Designing a nanobody against the XisI protein

The binding site on the XisI protein of Phaeodactylibacter poses a mixed chemical problem. Its largely helical surface sets acidic and basic side chains among tyrosines and methionines, so a binder has to cover nonpolar groups without stranding the charges beside them. Here the binder is a 121-residue nanobody. All the structures and binding outcomes are computed predictions, with no experimental measurements behind them.

Target sequence: MDKIARYSHYITTLLNRYAQEPVANQEGVGYQVVYDLKSHHYLLLRLGWTEDAYIHYCTIHLDIIDEKIWLQQNNSDLLIADELVGMGVDRNDIIMGTDPAYIRNPSDFAAA

Starting nanobody: QVQLQESGGGLVQAGGSLRLSCAASGRTDGIYEMGWYRQAPGKERELVATILVGGSTLYADSVRGRFTIARDNAKNTVYLQMNSLNPEDTAVYYCNAEQLSRDTPEDYDYWGQGTQVTVSS

Co-folded model of the target and the binder:
């Protein structure tokens, strides 16, 4: 299995697993995964009605760009970068997309 | 080719504690998730807790705050500390492991034989 296919499989395995968790204290809110397998965009959305408000936002967003996994958003308690490394992703292939470029280059796993 | 060996089950009074262990042996590289499921008589098997290779944990709502899962990656062993047990926790507890294949798109899952936990009133 080629590298991008492995990385895609690790990402979907991780996000599918997290999406099965109930959202604490928000019975009307759940998770939804949205994948573009051709362009390699992987999203976990959180949406639904709380007691008094509608919410809809991206909890986790990963991209594969030039054989690297870009962590574009992580508003969860999931240790995404650590999980991906443990699954077999090279640490140098993980980019913290929320960090400015000067931070990313000195540490390919900067947020950790 | 992964074998799972559970231990630590038994009989305990309500309010008591037990600690379950599950050791994976064989070709264990690529195991990315280990955890515990349980099945009471006449009920379907349900998730109790899992821990991912990077340390993230997942708990069923019914055990959150009472049970703690931990993993020793060097020994490929997962532990379930069960506190404040009540009779509804009585079940056969099964260890589960999920393994990624590097050579194929197929993943593998493995199950232990189960260990009985009985909580008396």

Numbering runs sequentially along each chain and follows no antibody scheme. In the starting model, CDR1 lays Tyr32 on target Thr13 and Met87 and pairs Glu33 with target Arg17. CDR2 gathers backbone hydrogen bonds around target Glu83, while CDR3 brings Leu100 to target Tyr10 and Met87. Each step mutates the baseline, meaning the best nanobody so far, and is compared with it.

1. For the Gly54Trp and Pro105Tyr variant, predicted affinity falls sharply. In the baseline, Gly54 of CDR2 hydrogen-bonds through its backbone to target Glu83, and Pro105 of CDR3 grazes target Met1 and His9. The variant cannot be placed reliably on the target. Glycine and proline both shape loops, so either bulky replacement could distort one, but their effects cannot be separated. Neither is kept.

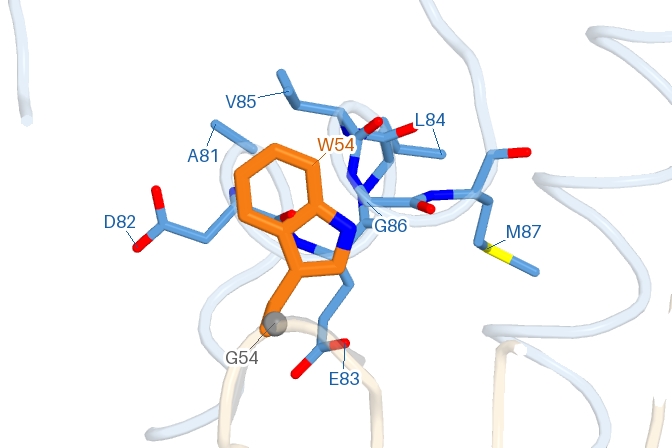
Gly54Trp overlaid on the earlier pose, with the old residue gray, the new side chain orange and target residues Ala81 to Met87 blue. These views use one predicted model apiece and draw its polar contacts as dashes; some don't hold up in repeat predictions, and the text doesn't count them.

2. Making Tyr32Phe and Arg102Ile would probably compromise binding. Phe32 covers target Thr13 and Met87 as the tyrosine does. In CDR3, Arg102 brushes target Met1 and Arg6, whereas Ile102 brushes only Met1, and binder Leu100 gains packing on target Thr13. These small shifts do not explain the loss, and the baseline stands.

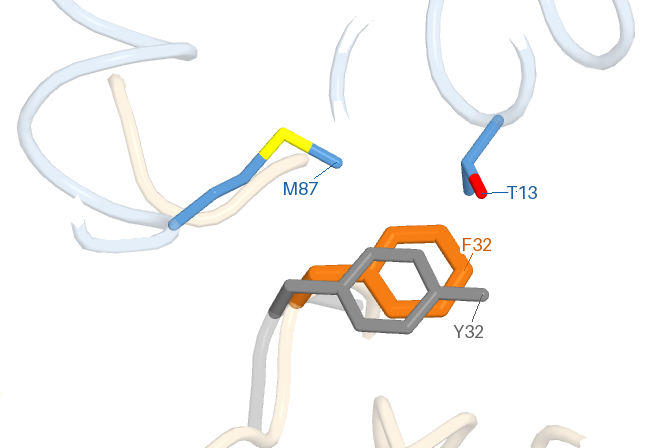
Tyr32Phe beside target Thr13 and Met87.

3. As a result of Leu100Lys and Asp107Glu, both in CDR3, computed affinity decreases greatly. Leu100 normally rests on target Tyr10 and Met87, and Asp107 hydrogen-bonds to target His9. No trustworthy complex emerges for the variant. Placing a lysine charge against nonpolar groups is a plausible cost, though the longer glutamate might also fit poorly. Both are dropped.

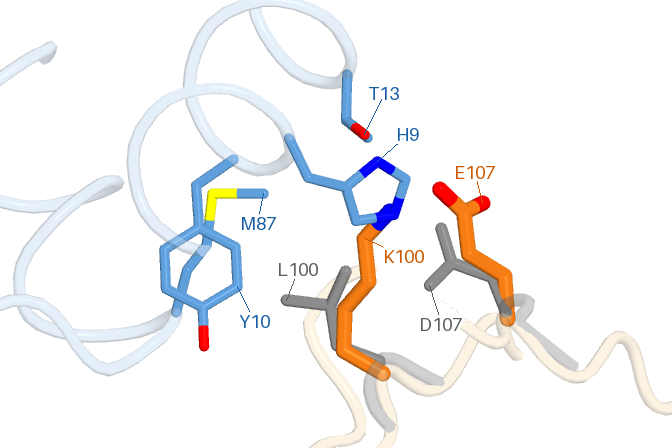
Leu100Lys and Asp107Glu overlaid on the earlier pose, with target His9, Tyr10, Thr13 and Met87.

4. Following Gly30Tyr and Ser56Arg, the modelled complex shows improved binding. In CDR1, Gly30 has no lasting contact, while Tyr30 reaches target Gly88. In CDR2, Ser56 hydrogen-bonds to target Glu83 and the backbone of target Leu79. Arg56 gives up those side-chain bonds but keeps the backbone bond to Glu83, lies against target Tyr18 and Glu21, and forms salt bridges with target Glu21 and Asp77. A long cation seems well suited to these acids, although the mutations share the credit. Elsewhere, binder Leu52 gains packing on target Arg17, binder Arg102 engages target Met1 and Arg6, and binder Val53 loses its backbone bond to Glu83. Both mutations enter the baseline.

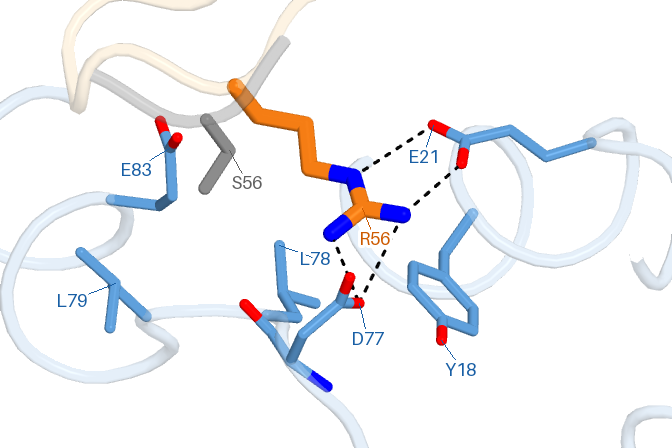
Ser56Arg among target Tyr18, Glu21, Asp77, Leu78, Leu79 and Glu83.

5. With Tyr32Phe and Leu100Phe, the nanobody is predicted to rank above the baseline. Phe100 retains the leucine's contacts with target Tyr10 and Met87 and extends to target His9 and Thr13, while Phe32 keeps the tyrosine's partners. Binder Val53 now also meets Met87, and binder Arg56 adds a backbone hydrogen bond to target Arg17. Broader coverage by the ring at 100 is the likelier cause, though it is not tested alone. Both mutations are carried forward.

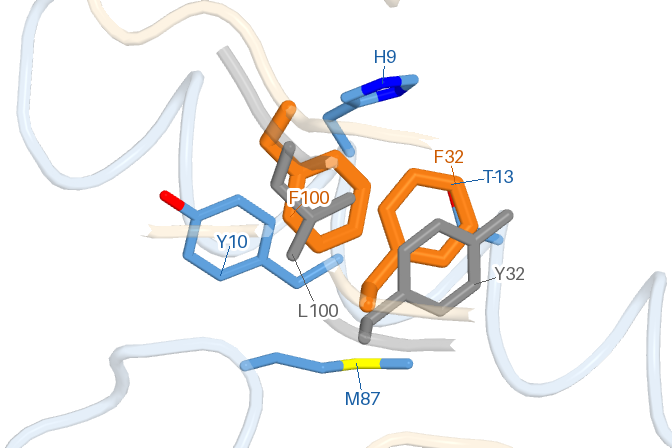
Leu100Phe and Tyr32Phe with target His9, Tyr10, Thr13 and Met87.

6. For Val53Lys, expected affinity falls far below the baseline's. The valine fits against target Gly86 and Met87, but the lysine only skims Gly86. Its neighbours also let go of target Glu83: Leu52 loses its packing, and Gly54 and Gly55 their backbone hydrogen bonds. A long, charged side chain here apparently unseats the CDR2 turn, so valine stays.

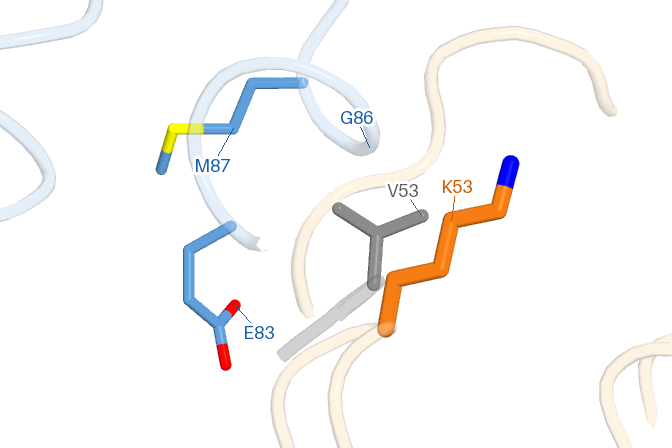
Val53Lys near target Glu83, Gly86 and Met87.

7. Introducing Leu58Ser is predicted to compromise binding severely. Leu58, in CDR2, lies across target Arg17 and Glu21, whose charged tips sit on hydrocarbon stems. Serine is probably too short and polar to cover them, and it makes no persistent contact. Binder Arg56 also loses its salt bridge to target Asp77 and its backbone bond to Arg17, and binder Gly55 releases target Glu83. A new salt bridge from binder Glu98 to Arg17 does not appear to compensate. Leucine is retained.

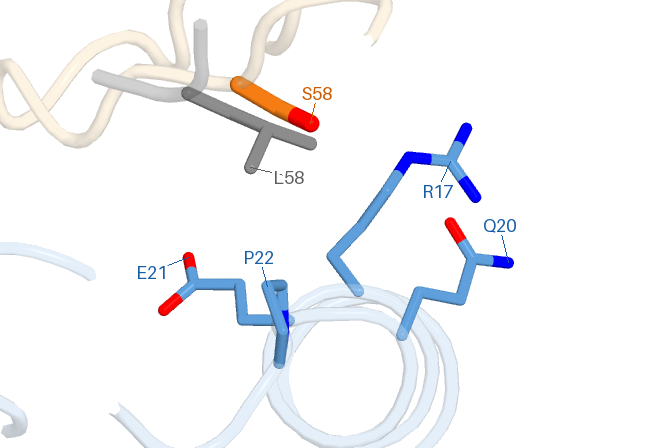
Leu58Ser with target Arg17, Gln20, Glu21 and Pro22.

8. As a result of Phe32Asn and Val53Arg, predicted affinity decreases steeply. Both original residues lean on target Met87, and the variant has no dependable binding geometry. Polar replacements presumably strip the methionine of nonpolar cover, and arginine may repeat the trouble with lysine at 53. The baseline is unchanged.

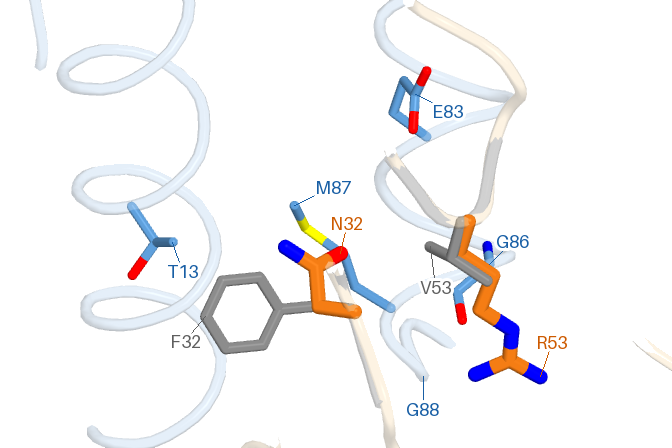
Val53Arg and Phe32Asn overlaid on the earlier pose, with target Thr13, Glu83, Gly86, Met87 and Gly88.

9. Following Tyr30Trp and Leu58Asp, modelled binding is badly impaired. The baseline has Tyr30 on target Gly88 and Leu58 on target Arg17 and Glu21, but the variant's placement is too uncertain to assign contacts. Aspartate would sacrifice the leucine's packing and bring negative charge near Glu21, which makes it a reasonable suspect. Neither mutation is adopted.

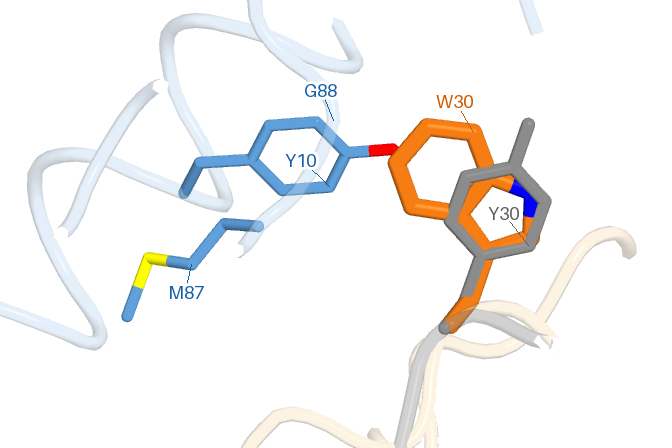
Tyr30Trp overlaid on the earlier pose, with target Tyr10, Met87 and Gly88.

10. With Arg102Glu, the nanobody is expected to outrank the baseline as a binder. Arg102 presses against target Arg6, putting like charges together. Glu102 leaves that contact while preserving the main-chain hydrogen bond with target Met1. No new salt bridge appears, so relief of repulsion is the simplest reading. Isoleucine also removes the charge in step 2, without a net benefit, but alongside another mutation and before this position packs against Arg6. Glu102 joins the baseline.

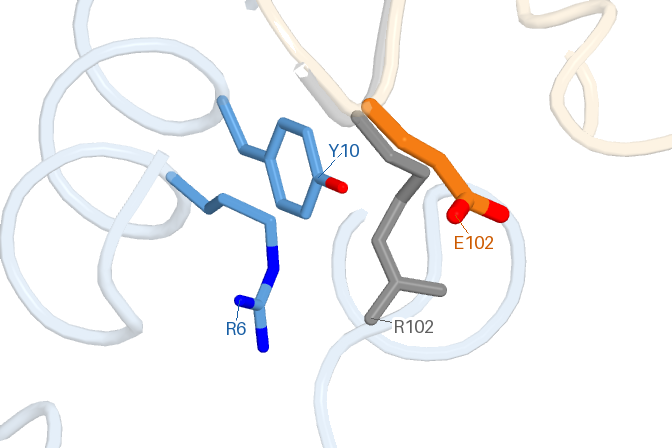
Arg102Glu near target Arg6 and Tyr10.

11. For the Leu58Phe and Asp107Thr variant, computed affinity drops a long way. Phe58 still covers target Arg17 and Glu21, but binder Leu52 leaves Arg17, and binder Arg56 loses its salt bridge to Glu21 and its bond to the backbone of target Asp77. Thr107 merely brushes target His9, to which the aspartate hydrogen-bonds. From this step alone either site could be responsible, and both mutations are discarded.

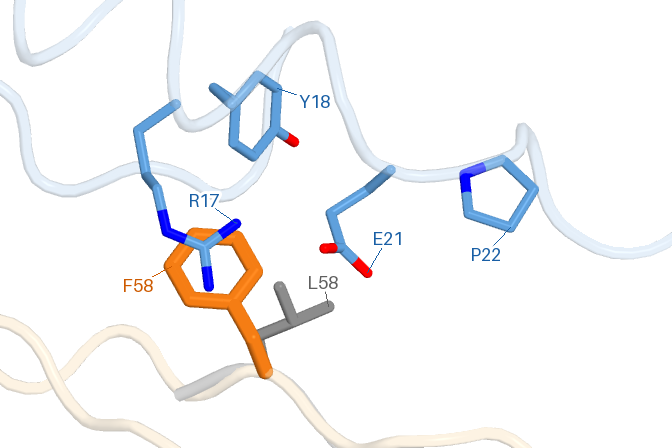
Leu58Phe with target Arg17, Tyr18, Glu21 and Pro22.

12. Making Leu58Phe alone is predicted to leave binding essentially untouched. The ring takes over the leucine's packing on target Arg17 and Glu21, with the same losses at binder Leu52 and Arg56 as before. Those losses therefore seem tolerable, which points to Asp107Thr in step 11, at least in combination with Phe58. The baseline keeps leucine.

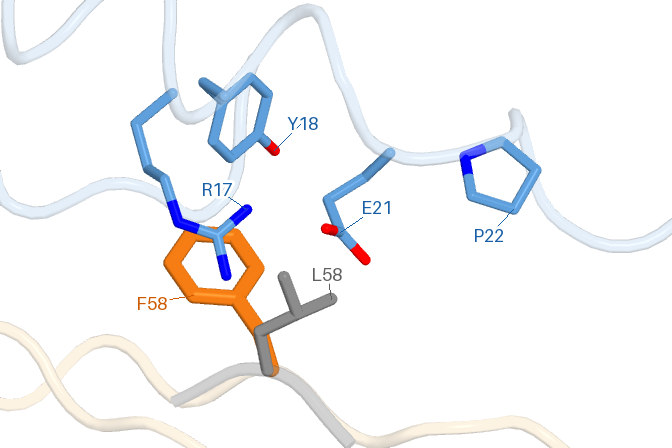
Leu58Phe alongside target Arg17, Tyr18, Glu21 and Pro22.

13. As a result of Ser101Thr, expected affinity decreases sharply. Ser101 in CDR3 scarcely reaches target Met1, and Thr101 has no stable partner, so direct contacts do not explain this. Farther away, binder Val53 loses target Met87, and binder Arg56 its bond to the backbone of target Asp77. Threonine's branching might alter the loop and shift the whole nanobody, but that is conjecture. Serine remains.

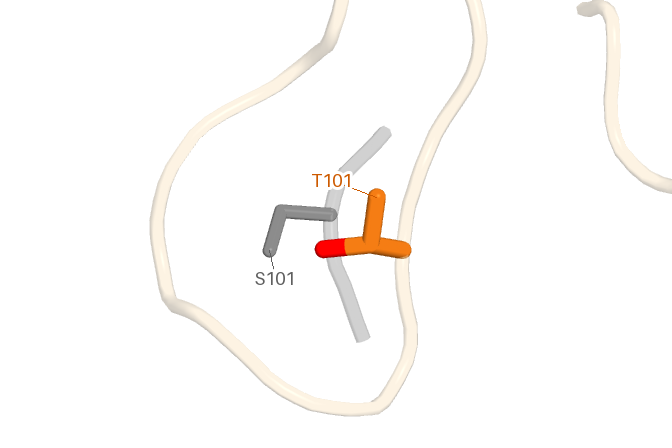
Ser101Thr, with no target residue near enough to draw.

14. Following Glu98Lys and Asp107Thr, the modelled complex shows impaired binding. Neither residue at CDR3 position 98 holds a target contact, and this time Thr107 keeps the hydrogen bond to target His9. The losses are indirect: binder Glu102 and Arg56 no longer bond to the backbones of target Met1 and Asp77, respectively. The contacts do not reveal which mutation is responsible, and neither is kept.

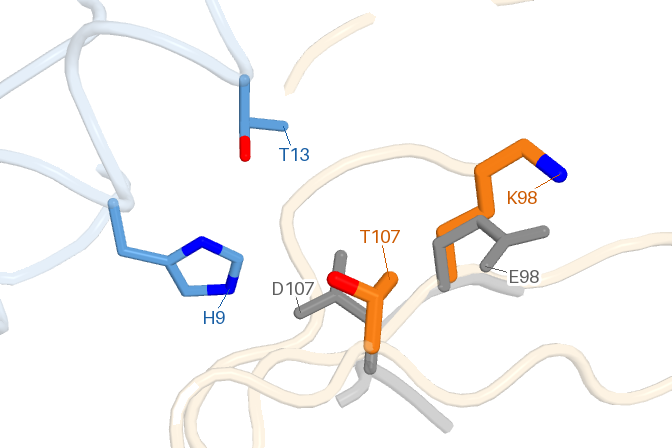
Asp107Thr and Glu98Lys with target His9 and Thr13.

15. With Tyr30Phe, the nanobody is predicted to rank alongside the baseline. By now Tyr30 only skirts target Tyr10, Met87 and Gly88, and phenylalanine does the same, although binder Leu58 slips off target Glu21. The hydroxyl appears to contribute little, and tyrosine stays.

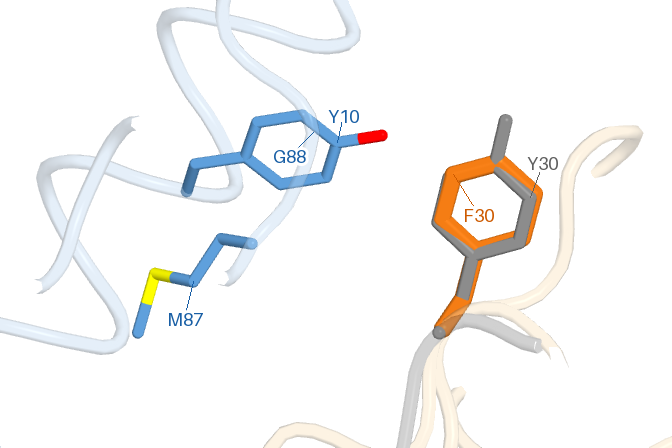
Tyr30Phe near target Tyr10, Met87 and Gly88.

16. For Tyr30Trp, computed affinity stays about level. The tyrosine's light contacts reduce to a glancing one with target Met87, and nothing else changes. This peripheral position seems to accept different aromatics, which strengthens the case against Leu58Asp in step 9. The baseline holds.

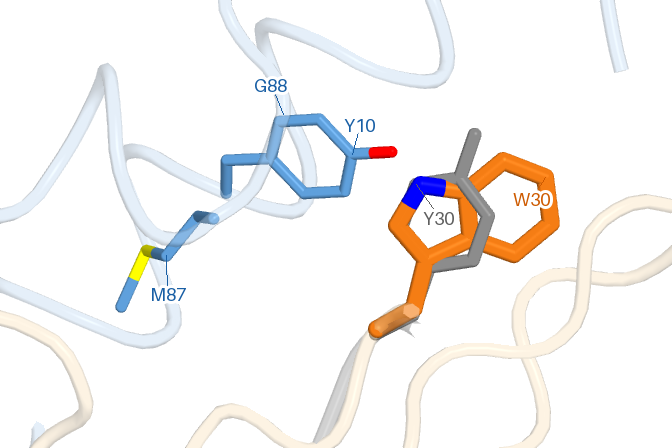
Tyr30Trp near target Tyr10, Met87 and Gly88.

17. Introducing Val53His and Pro105Tyr is expected to compromise binding heavily. Val53 sits on target Gly86 and Met87, while Pro105 now rests on target Met1 and makes a backbone hydrogen bond to target His9. The variant settles into no convincing pose. Histidine may crowd the valine's site and tyrosine may reshape CDR3, but their shares are unknown. Neither is carried forward.

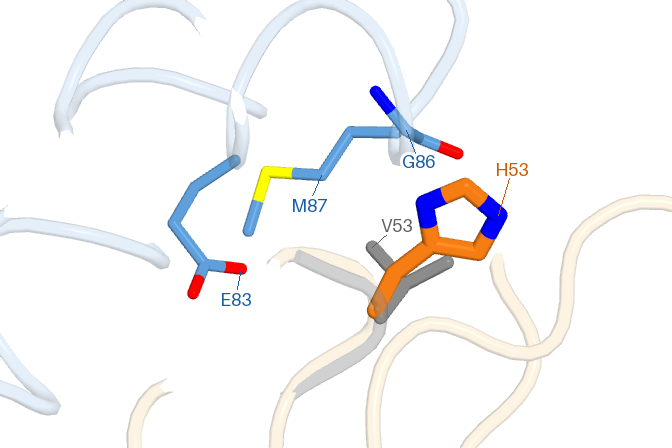
Val53His overlaid on the earlier pose, with target Glu83, Gly86 and Met87.

The best design is the baseline from step 10, carrying Gly30Tyr, Tyr32Phe, Ser56Arg, Leu100Phe and Arg102Glu. It is predicted to bind far better than the starting nanobody, and its interface is modelled with confidence.

Final nanobody: QVQLQESGGGLVQAGGSLRLSCAASGRTDYIFEMGWYRQAPGKERELVATILVGGRTLYADSVRGRFTIARDNAKNTVYLQMNSLNPEDTAVYYCNAEQFSEDTPEDYDYWGQGTQVTVSS

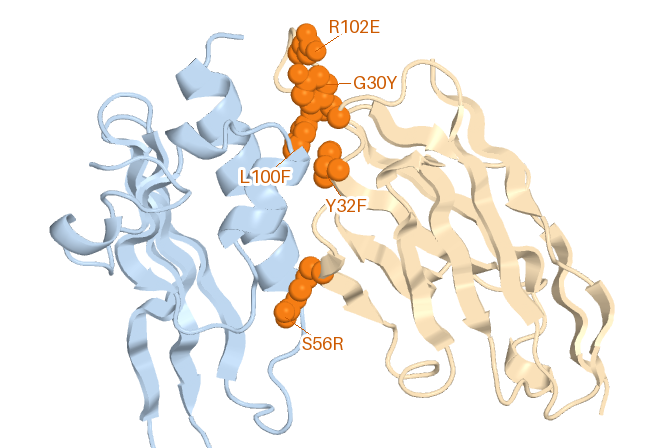
The final complex, with the target pale blue, the binder pale orange and the side chains that differ from the start as orange spheres.

The predictions favor nonpolar cover around target Met87, Tyr10 and Thr13, supplied by aromatic rings at binder positions 32 and 100 and a compact valine at 53. They also favor an intact CDR2 turn, with Leu52 packing on target Glu83 and the backbone of Gly54, Gly55 and Arg56 hydrogen-bonding to it. A long cation at 56 reaches target Glu21 and Asp77. Target Arg17 takes a salt bridge from binder Glu33, a hydrogen bond from binder Thr50, and hydrophobic cover from leucine or phenylalanine at 58. In CDR3, the models prefer glutamate to arginine at 102, near target Arg6, and support keeping Ser101 and, less certainly, Pro105 and Asp107. Binder position 30 accepts tyrosine, phenylalanine or tryptophan. The clearest things to avoid are lysine at 53, a small polar residue at 58 and even threonine at 101, while paired mutations also caution against bulk at 53 or 54 and polar or charged residues at 32 or 100.